The target was an (R)-stereoselective amidase from Weeksellaceae. The site addressed by a 91-residue minibinder comprised a helix and nearby loops, where acidic side chains lay among hydrophobic and small polar ones.

Target sequence: MKIAAAQIKPVKGDILKNIENHTRLIRAAVSKNVDLIIFPELSITGYETDLAEKLSIHYENETLEVFQKLADENSISITVGMPTKSEGQLLISSIIFQPEKRRKVYSKRHLFPTETSVFSRGNTFCQLEVLQNKISLAICYDLSDPNHSQEAYQAGSTFYTASVLNSVNGIDEDLIKLSTIAEKYHMHVVMANFIGESGGYECAGKSSVWNNDGSLLGQLNSKDEGILTLDTDNDRIEKFYVNESS

Starting binder: LPDPSGMSESELRQALAEISQEIKEFLEEFKETMAGFKAREAELAALAPSSGEAAEELARVEAERVAYIKSAREERVELTNRKHQIKLLLQ

At the start, Leu27 and Phe30 on the binder's first helix rested on target Thr180 and Ile176, respectively. Its second helix ran from target Asp172 and Glu173, past Ser179 and Glu183, to the loop spanning Asp213 to Ser215. All structures and binding effects described here came from computational prediction, not laboratory measurement. Each trial mutated the current lead, meaning the best design up to that point.

## Trial 1: A72W

Binder Ala72, on the second helix, only grazed target Ile176. The A72W form was predicted to grip the target far less tightly than the starting design. No reliable bound arrangement emerged, suggesting that there was too little room for a bulky indole ring.

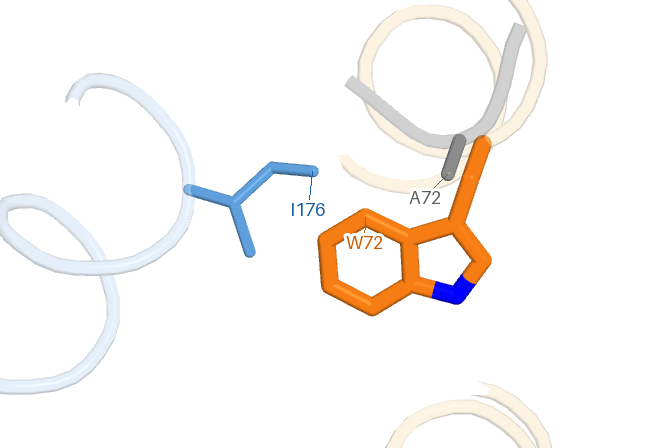
A72W laid onto the earlier pose near target Ile176, with the old side chain gray, the new one orange and the target residue blue. Each close-up shows one of several predicted models, with close polar atoms joined by dashes; the text goes by what most predictions agree on, which may be fewer bonds.

## Trial 2: R73N

Binder Arg73, on the second helix, lay against target Asp172, Leu175 and Ile176, forming a salt bridge with the aspartate. R73N strengthened predicted binding and became the current lead. Asn73 kept the same neighbors and hydrogen-bonded to Asp172. A compact amide may have satisfied the carboxylate without the cost of ordering a long, flexible arginine.

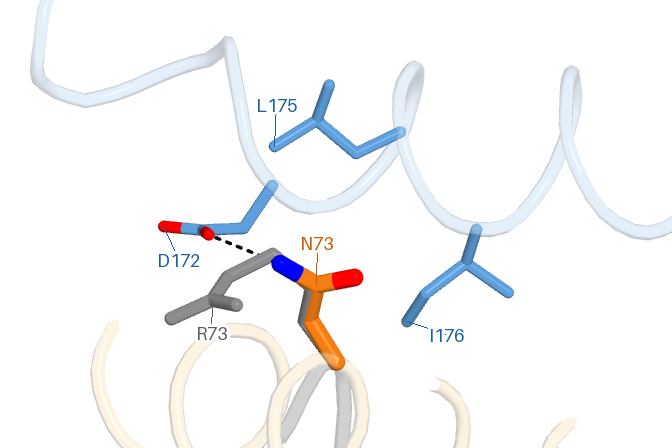
R73N beside target Asp172, Leu175 and Ile176.

## Trial 3: R76H

Binder Arg76, a turn farther along, hydrogen-bonded to the side chain and backbone of target Ser179, touched Thr180 and paired with Glu183. R76H yielded a far looser binder in the model and was dropped. His76 leaned on target Ile176 instead, and binder Thr80 left target Gly214 and Ser215. In this background, the new packing apparently could not replace arginine's polar network.

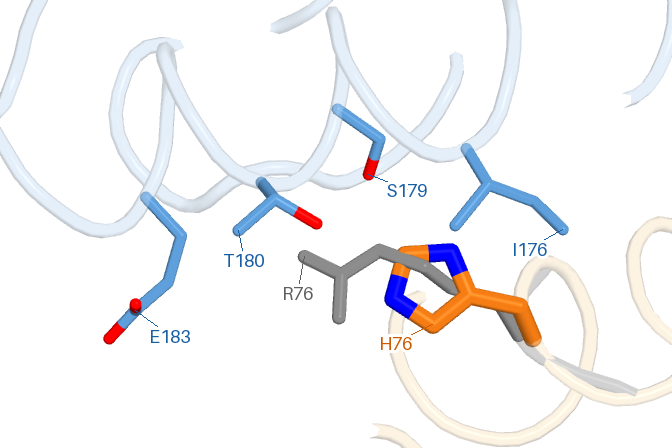
R76H with target Ile176, Ser179, Thr180 and Glu183.

## Trial 4: L27Y/K38R/K70A/R76Q

Binder Leu27 touched target Thr180, Lys70 met target Asp172, and Arg76 linked target Ser179 and Glu183; first-helix Lys38 had no lasting partner. The computed effect of L27Y/K38R/K70A/R76Q on affinity was strongly detrimental. The variant could not be placed with confidence. Losing the arginine may have contributed, but the mutations could not be judged separately.

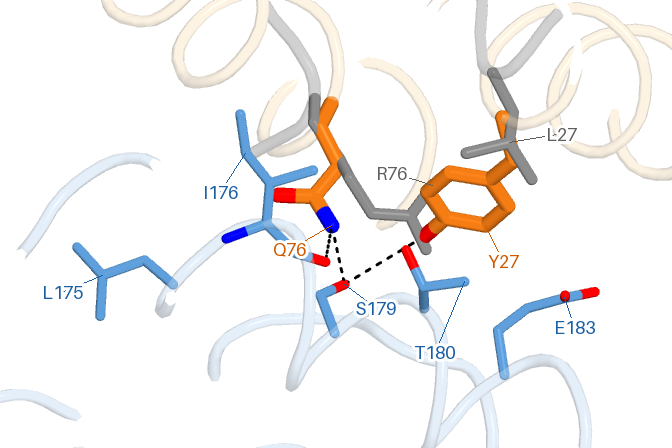
R76Q and L27Y near target Leu175, Ile176, Ser179, Thr180 and Glu183.

## Trial 5: I69L

Binder Ile69, on the second helix, sat against target Asp172 and Glu173. I69L brought a predicted gain in complex formation and joined R73N in the current lead. Leu69 retained only Glu173, while binder Val66 reached target Asn169 and binder Lys70 left Asp172. Moving the side chain's branch away from the backbone perhaps let this stretch of helix settle more comfortably.

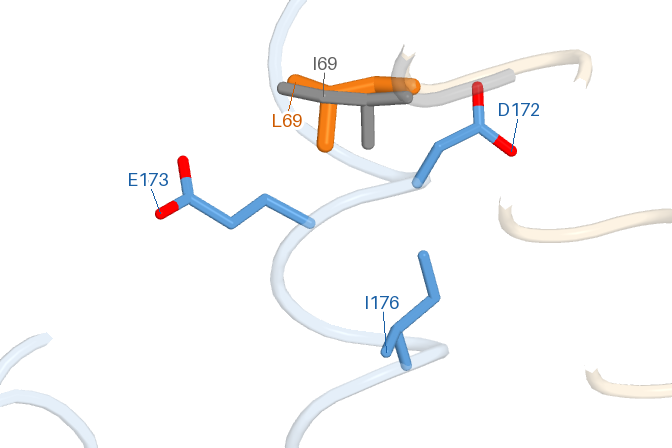
I69L beside target Asp172, Glu173 and Ile176.

## Trial 6: E28A

Binder Glu28, on the first helix, made no persistent contact with the target. The E28A variant and the current lead were predicted to bind about equally, so the mutation was not kept. Ala28 also stayed clear of the target, which probably explained why removing the charge mattered little.

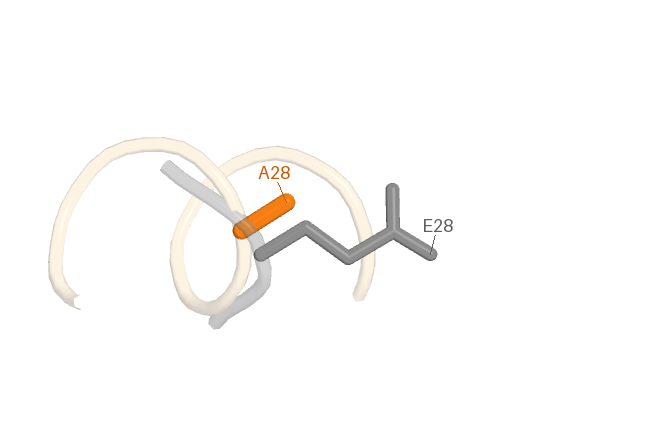
E28A, with no target residue near enough to draw.

## Trial 7: N81S

Binder Asn81, on the second helix, hydrogen-bonded to the backbone of target Leu216. The N81S form was expected to grip about as tightly, and the current lead stood. The shorter serine lost that bond and merely brushed target Ser215. The bond was evidently worth little, as can happen when water offers an equally good partner.

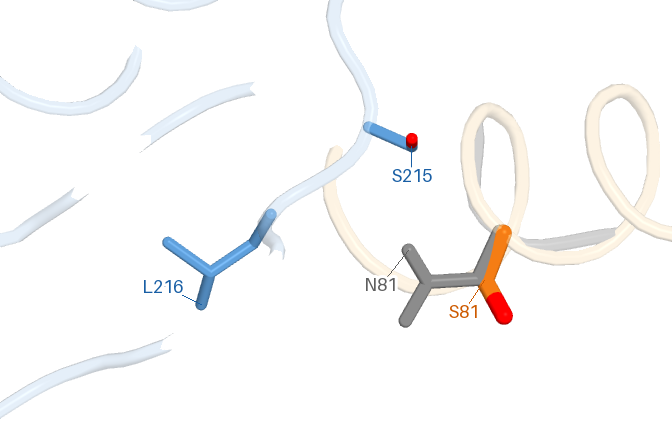
N81S near target Ser215 and Leu216.

## Trial 8: V77K

Binder Val77, on the second helix, made a hydrophobic contact with target Leu216. V77K sharply weakened predicted binding and was discarded. The model found no dependable pose. A long, charged lysine was probably a poor match for a spot where a small nonpolar side chain had met leucine.

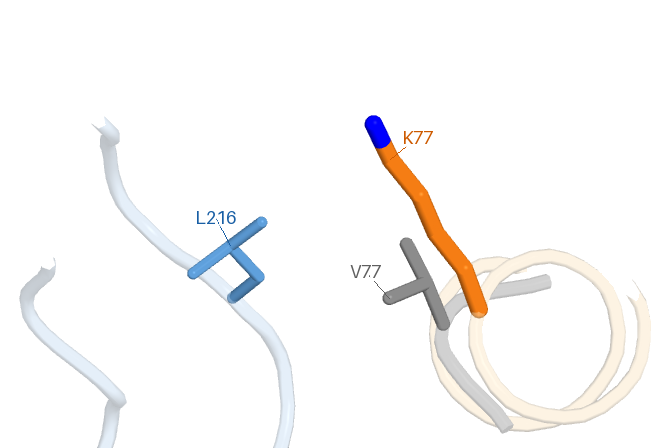
V77K laid onto the earlier pose beside target Leu216.

## Trial 9: I19V

Binder Ile19, on the first helix, had no regular partner on the target. I19V yielded a binder computed to be roughly equivalent to the current lead and was not adopted. Val19 likewise lay outside the interface, so trimming a carbon presumably changed little that the target encountered.

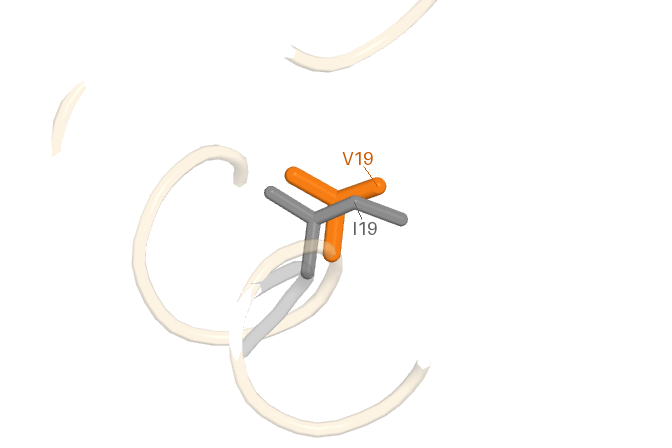
I19V, with no target residue within drawing distance.

## Trial 10: R76I

Binder Arg76 still hydrogen-bonded to target Ser179 and formed a salt bridge with Glu183. The predicted effect of R76I on affinity was severely detrimental. The binder adopted a different pose, with Ile76 against target Phe112, Pro113 and Thr114. Isoleucine could supply none of the former polar bonds, which may have been holding this version of the binder in place.

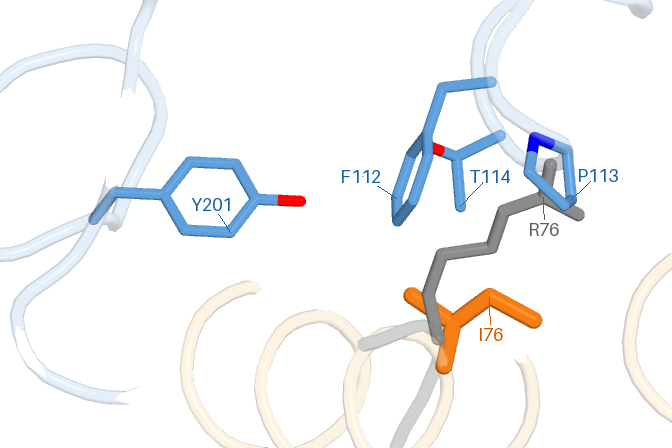
R76I, with the old binder laid onto the new pose, near target Phe112, Pro113, Thr114 and Tyr201.

## Trial 11: L69A/R76H/N81S/K87L

Along the binder's second helix, Leu69 touched target Glu173, Arg76 engaged target Ser179 and Glu183, Asn81 bonded to target Leu216, and Lys87 skimmed target Asp213. L69A/R76H/N81S/K87L produced a predicted gain in binding, and the whole set entered the current lead.

Ala69 made only glancing contact, His76 rested on target Ile176, Ser81 had no stable partner, and Leu87 lay against target Asp213. Binder Phe30 and Met34 gained contact with target Glu173, and binder Lys70 returned to Asp172, while binder Leu27 and Thr80 lost their packing.

R76H alone had been very harmful in an earlier background, and N81S alone had been neutral. The combination may have reseated the helices so that arginine was no longer needed, although no single mutation could be credited.

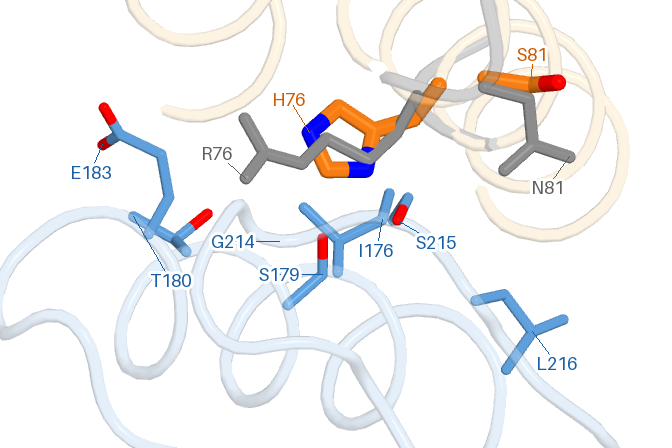
R76H and N81S among target Ile176, Ser179, Glu183, Ser215 and Leu216.

## Trial 12: H84A

Binder His84, late in the second helix, hydrogen-bonded to target Asp213 and also touched Ser215. The H84A variant bound about as well as the current lead in the model and was not retained. Ala84 scarcely reached either residue, and binder Leu87 lost its hold on Asp213. These loop contacts therefore seemed to contribute little.

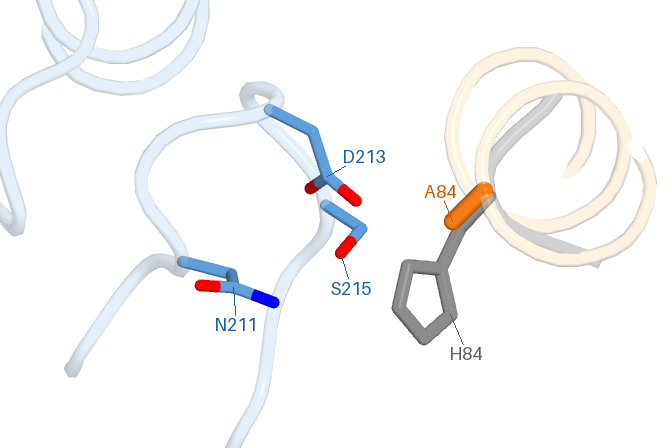
H84A near target Asn211, Asp213 and Ser215.

## Trial 13: H76N

Binder His76 rested on target Ile176. The H76N form was predicted to hold the target about as tightly, so histidine stayed. Asn76 preserved the Ile176 contact and hydrogen-bonded to target Ser179, while binder Thr80 regained target Gly214 and Ser215. The contacts did not explain why these additions brought no benefit.

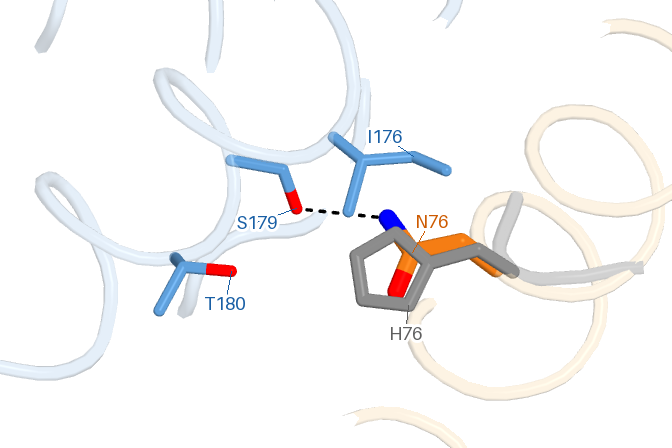
H76N beside target Ile176, Ser179 and Thr180.

## Trial 14: L27F/V66G/H76S/K83R

Binder Leu27 grazed target Ile176 and Thr180. On the second helix, Val66 touched target Asn169, His76 met target Ile176, and Lys83 paired with target Glu183. L27F/V66G/H76S/K83R weakened modelled binding and was set aside.

Phe27 packed more fully, Arg83 kept the salt bridge and bonded to the backbone of target Asp213, and binder Thr80 returned to the loop. However, Gly66 lost Asn169 and Ser76 hardly reached Ile176. Those losses, along with glycine's tendency to destabilize helices, may have outweighed the gains.

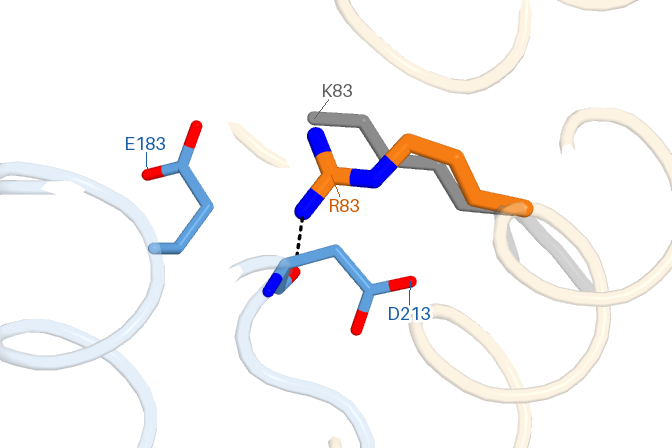
K83R with target Glu183 and Asp213.

## Trial 15: L27F/F30Y/V66I/H84N

Binder Leu27 lightly touched the target helix, Phe30 covered target Glu173 and Ile176, Val66 met target Asn169, and His84 bonded to target Asp213. L27F/F30Y/V66I/H84N yielded a binder predicted to be looser than the current lead.

Phe27 and Tyr30 both lay on Ile176, Ile66 kept Asn169, and Asn84 touched Asp213 without a hydrogen bond. Binder Arg65 gained a salt bridge to Glu173, but binder Lys83 lost its bridge to target Glu183 and Leu87 left Asp213. The broken bridge and the lost aromatic contact with Glu173 were plausible causes, though neither was isolated.

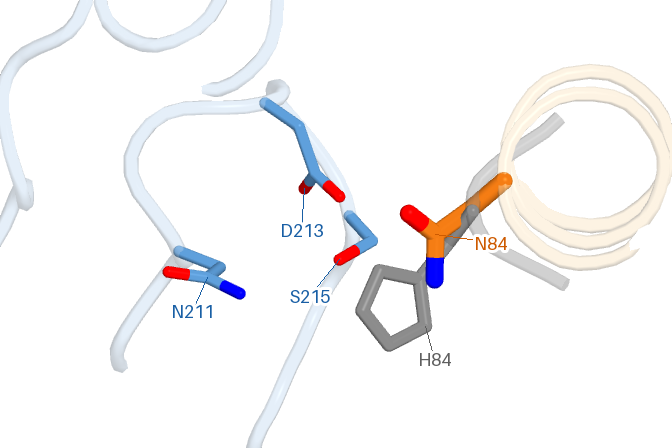
H84N near target Asn211, Asp213 and Ser215.

## Trial 16: M34R/K38N/A69Y/K83N

On the binder's first helix, Met34 touched target Glu173 and Lys38 formed a salt bridge with it. Binder Ala69 skimmed target Asp172 and Glu173, and Lys83 paired with target Glu183. The expected effect of M34R/K38N/A69Y/K83N on affinity was highly detrimental.

Arg34 made its own bridge to Glu173 and Tyr69 pressed against that residue, but neither asparagine preserved its lysine's pairing. Removing those charges, or crowding position 69 with a ring, could have accounted for the decline.

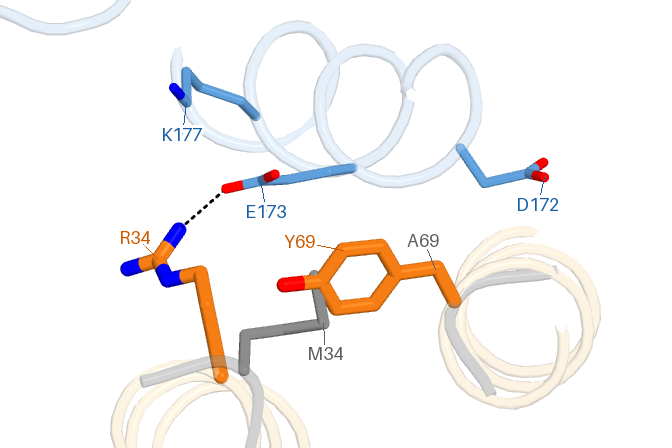
M34R and A69Y near target Asp172, Glu173 and Lys177.

## Trial 17: L27Y/K70M/N73L/K83T

Binder Leu27 brushed target Ile176 and Thr180, Lys70 and Asn73 engaged target Asp172, and Lys83 bridged to target Glu183. L27Y/K70M/N73L/K83T caused a large predicted loss in binding.

Tyr27 packed more closely, binder His76 bonded to target Ser179, and binder Thr80 reached target Gly214. Yet Leu73 kept its neighbors without the hydrogen bond, Met70 scarcely met Asp172, and Thr83 lost Glu183. Extra packing probably could not compensate for depriving these carboxylates of polar partners.

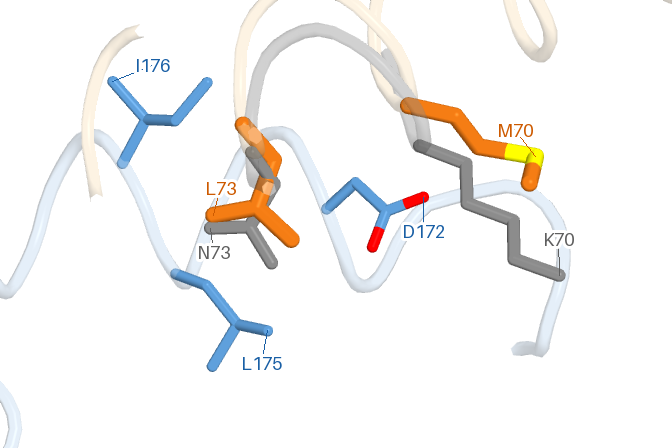
N73L and K70M beside target Asp172, Leu175 and Ile176.

## Trial 18: L87I

Binder Leu87, near the end of the second helix, lay against target Asp213. The L87I variant and the current lead were computed to bind about the same, and leucine remained. Ile87 made only faint contact with Asp213, suggesting that close packing at this edge was dispensable.

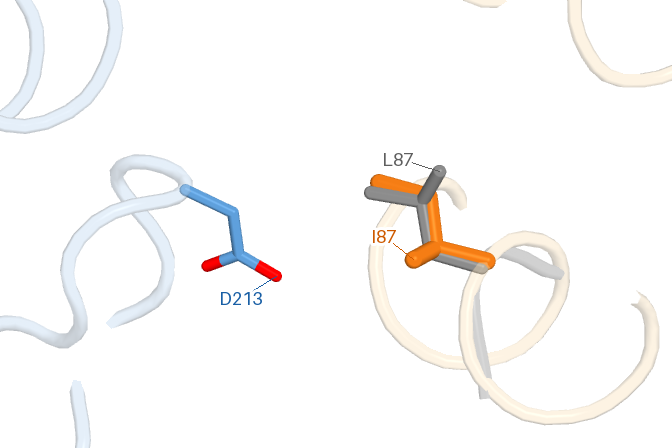
L87I beside target Asp213.

## The resulting design and the target's preferences

The best design overall came from trial 11. It differed from the start by I69A/R73N/R76H/N81S/K87L and was predicted to bind far better, with a confidently modelled interface.

Final binder: LPDPSGMSESELRQALAEISQEIKEFLEEFKETMAGFKAREAELAALAPSSGEAAEELARVEAERVAYAKSANEEHVELTSRKHQILLLLQ

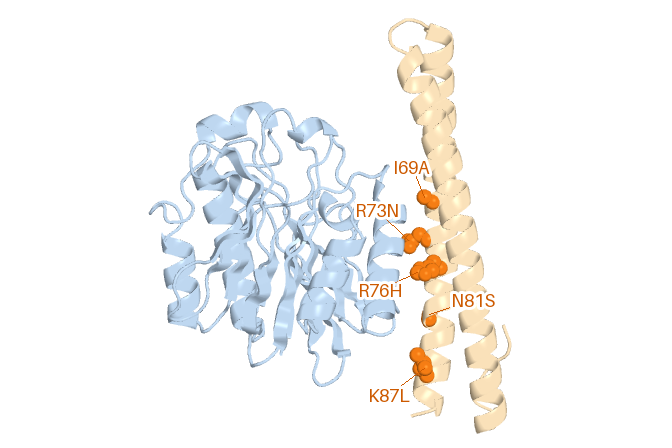
The final complex, with the target pale blue, the binder pale orange and side chains that differ from the start as orange spheres.

The predictions favored a binder that covered the target's hydrophobic residues while giving nearby acids polar partners. The clearest single preferences were a compact hydrogen-bond donor, Asn73, facing target Asp172, and nonpolar Val77 against target Leu216. Binder Phe30 and His76 covered target Ile176, with asparagine serving equally well at position 76. Binder Met34 and Val66 added packing on target Glu173 and Asn169. Binder Lys38, Lys70 and Lys83 met target Glu173, Asp172 and Glu183, respectively. Support for these lysines, and for Phe30, Met34 and Val66, came only from contacts and combined mutations.

The predictions disfavored tryptophan at binder position 72, lysine at 77, and combinations that stripped polar partners from the target's acids. Position 76 depended on context: giving up arginine was tolerated only alongside other second-helix changes, including alanine at 69. Binder positions 19, 28, 81, 84 and 87 accepted the single substitutions tried, and adding contacts was not in itself enough to improve predicted binding.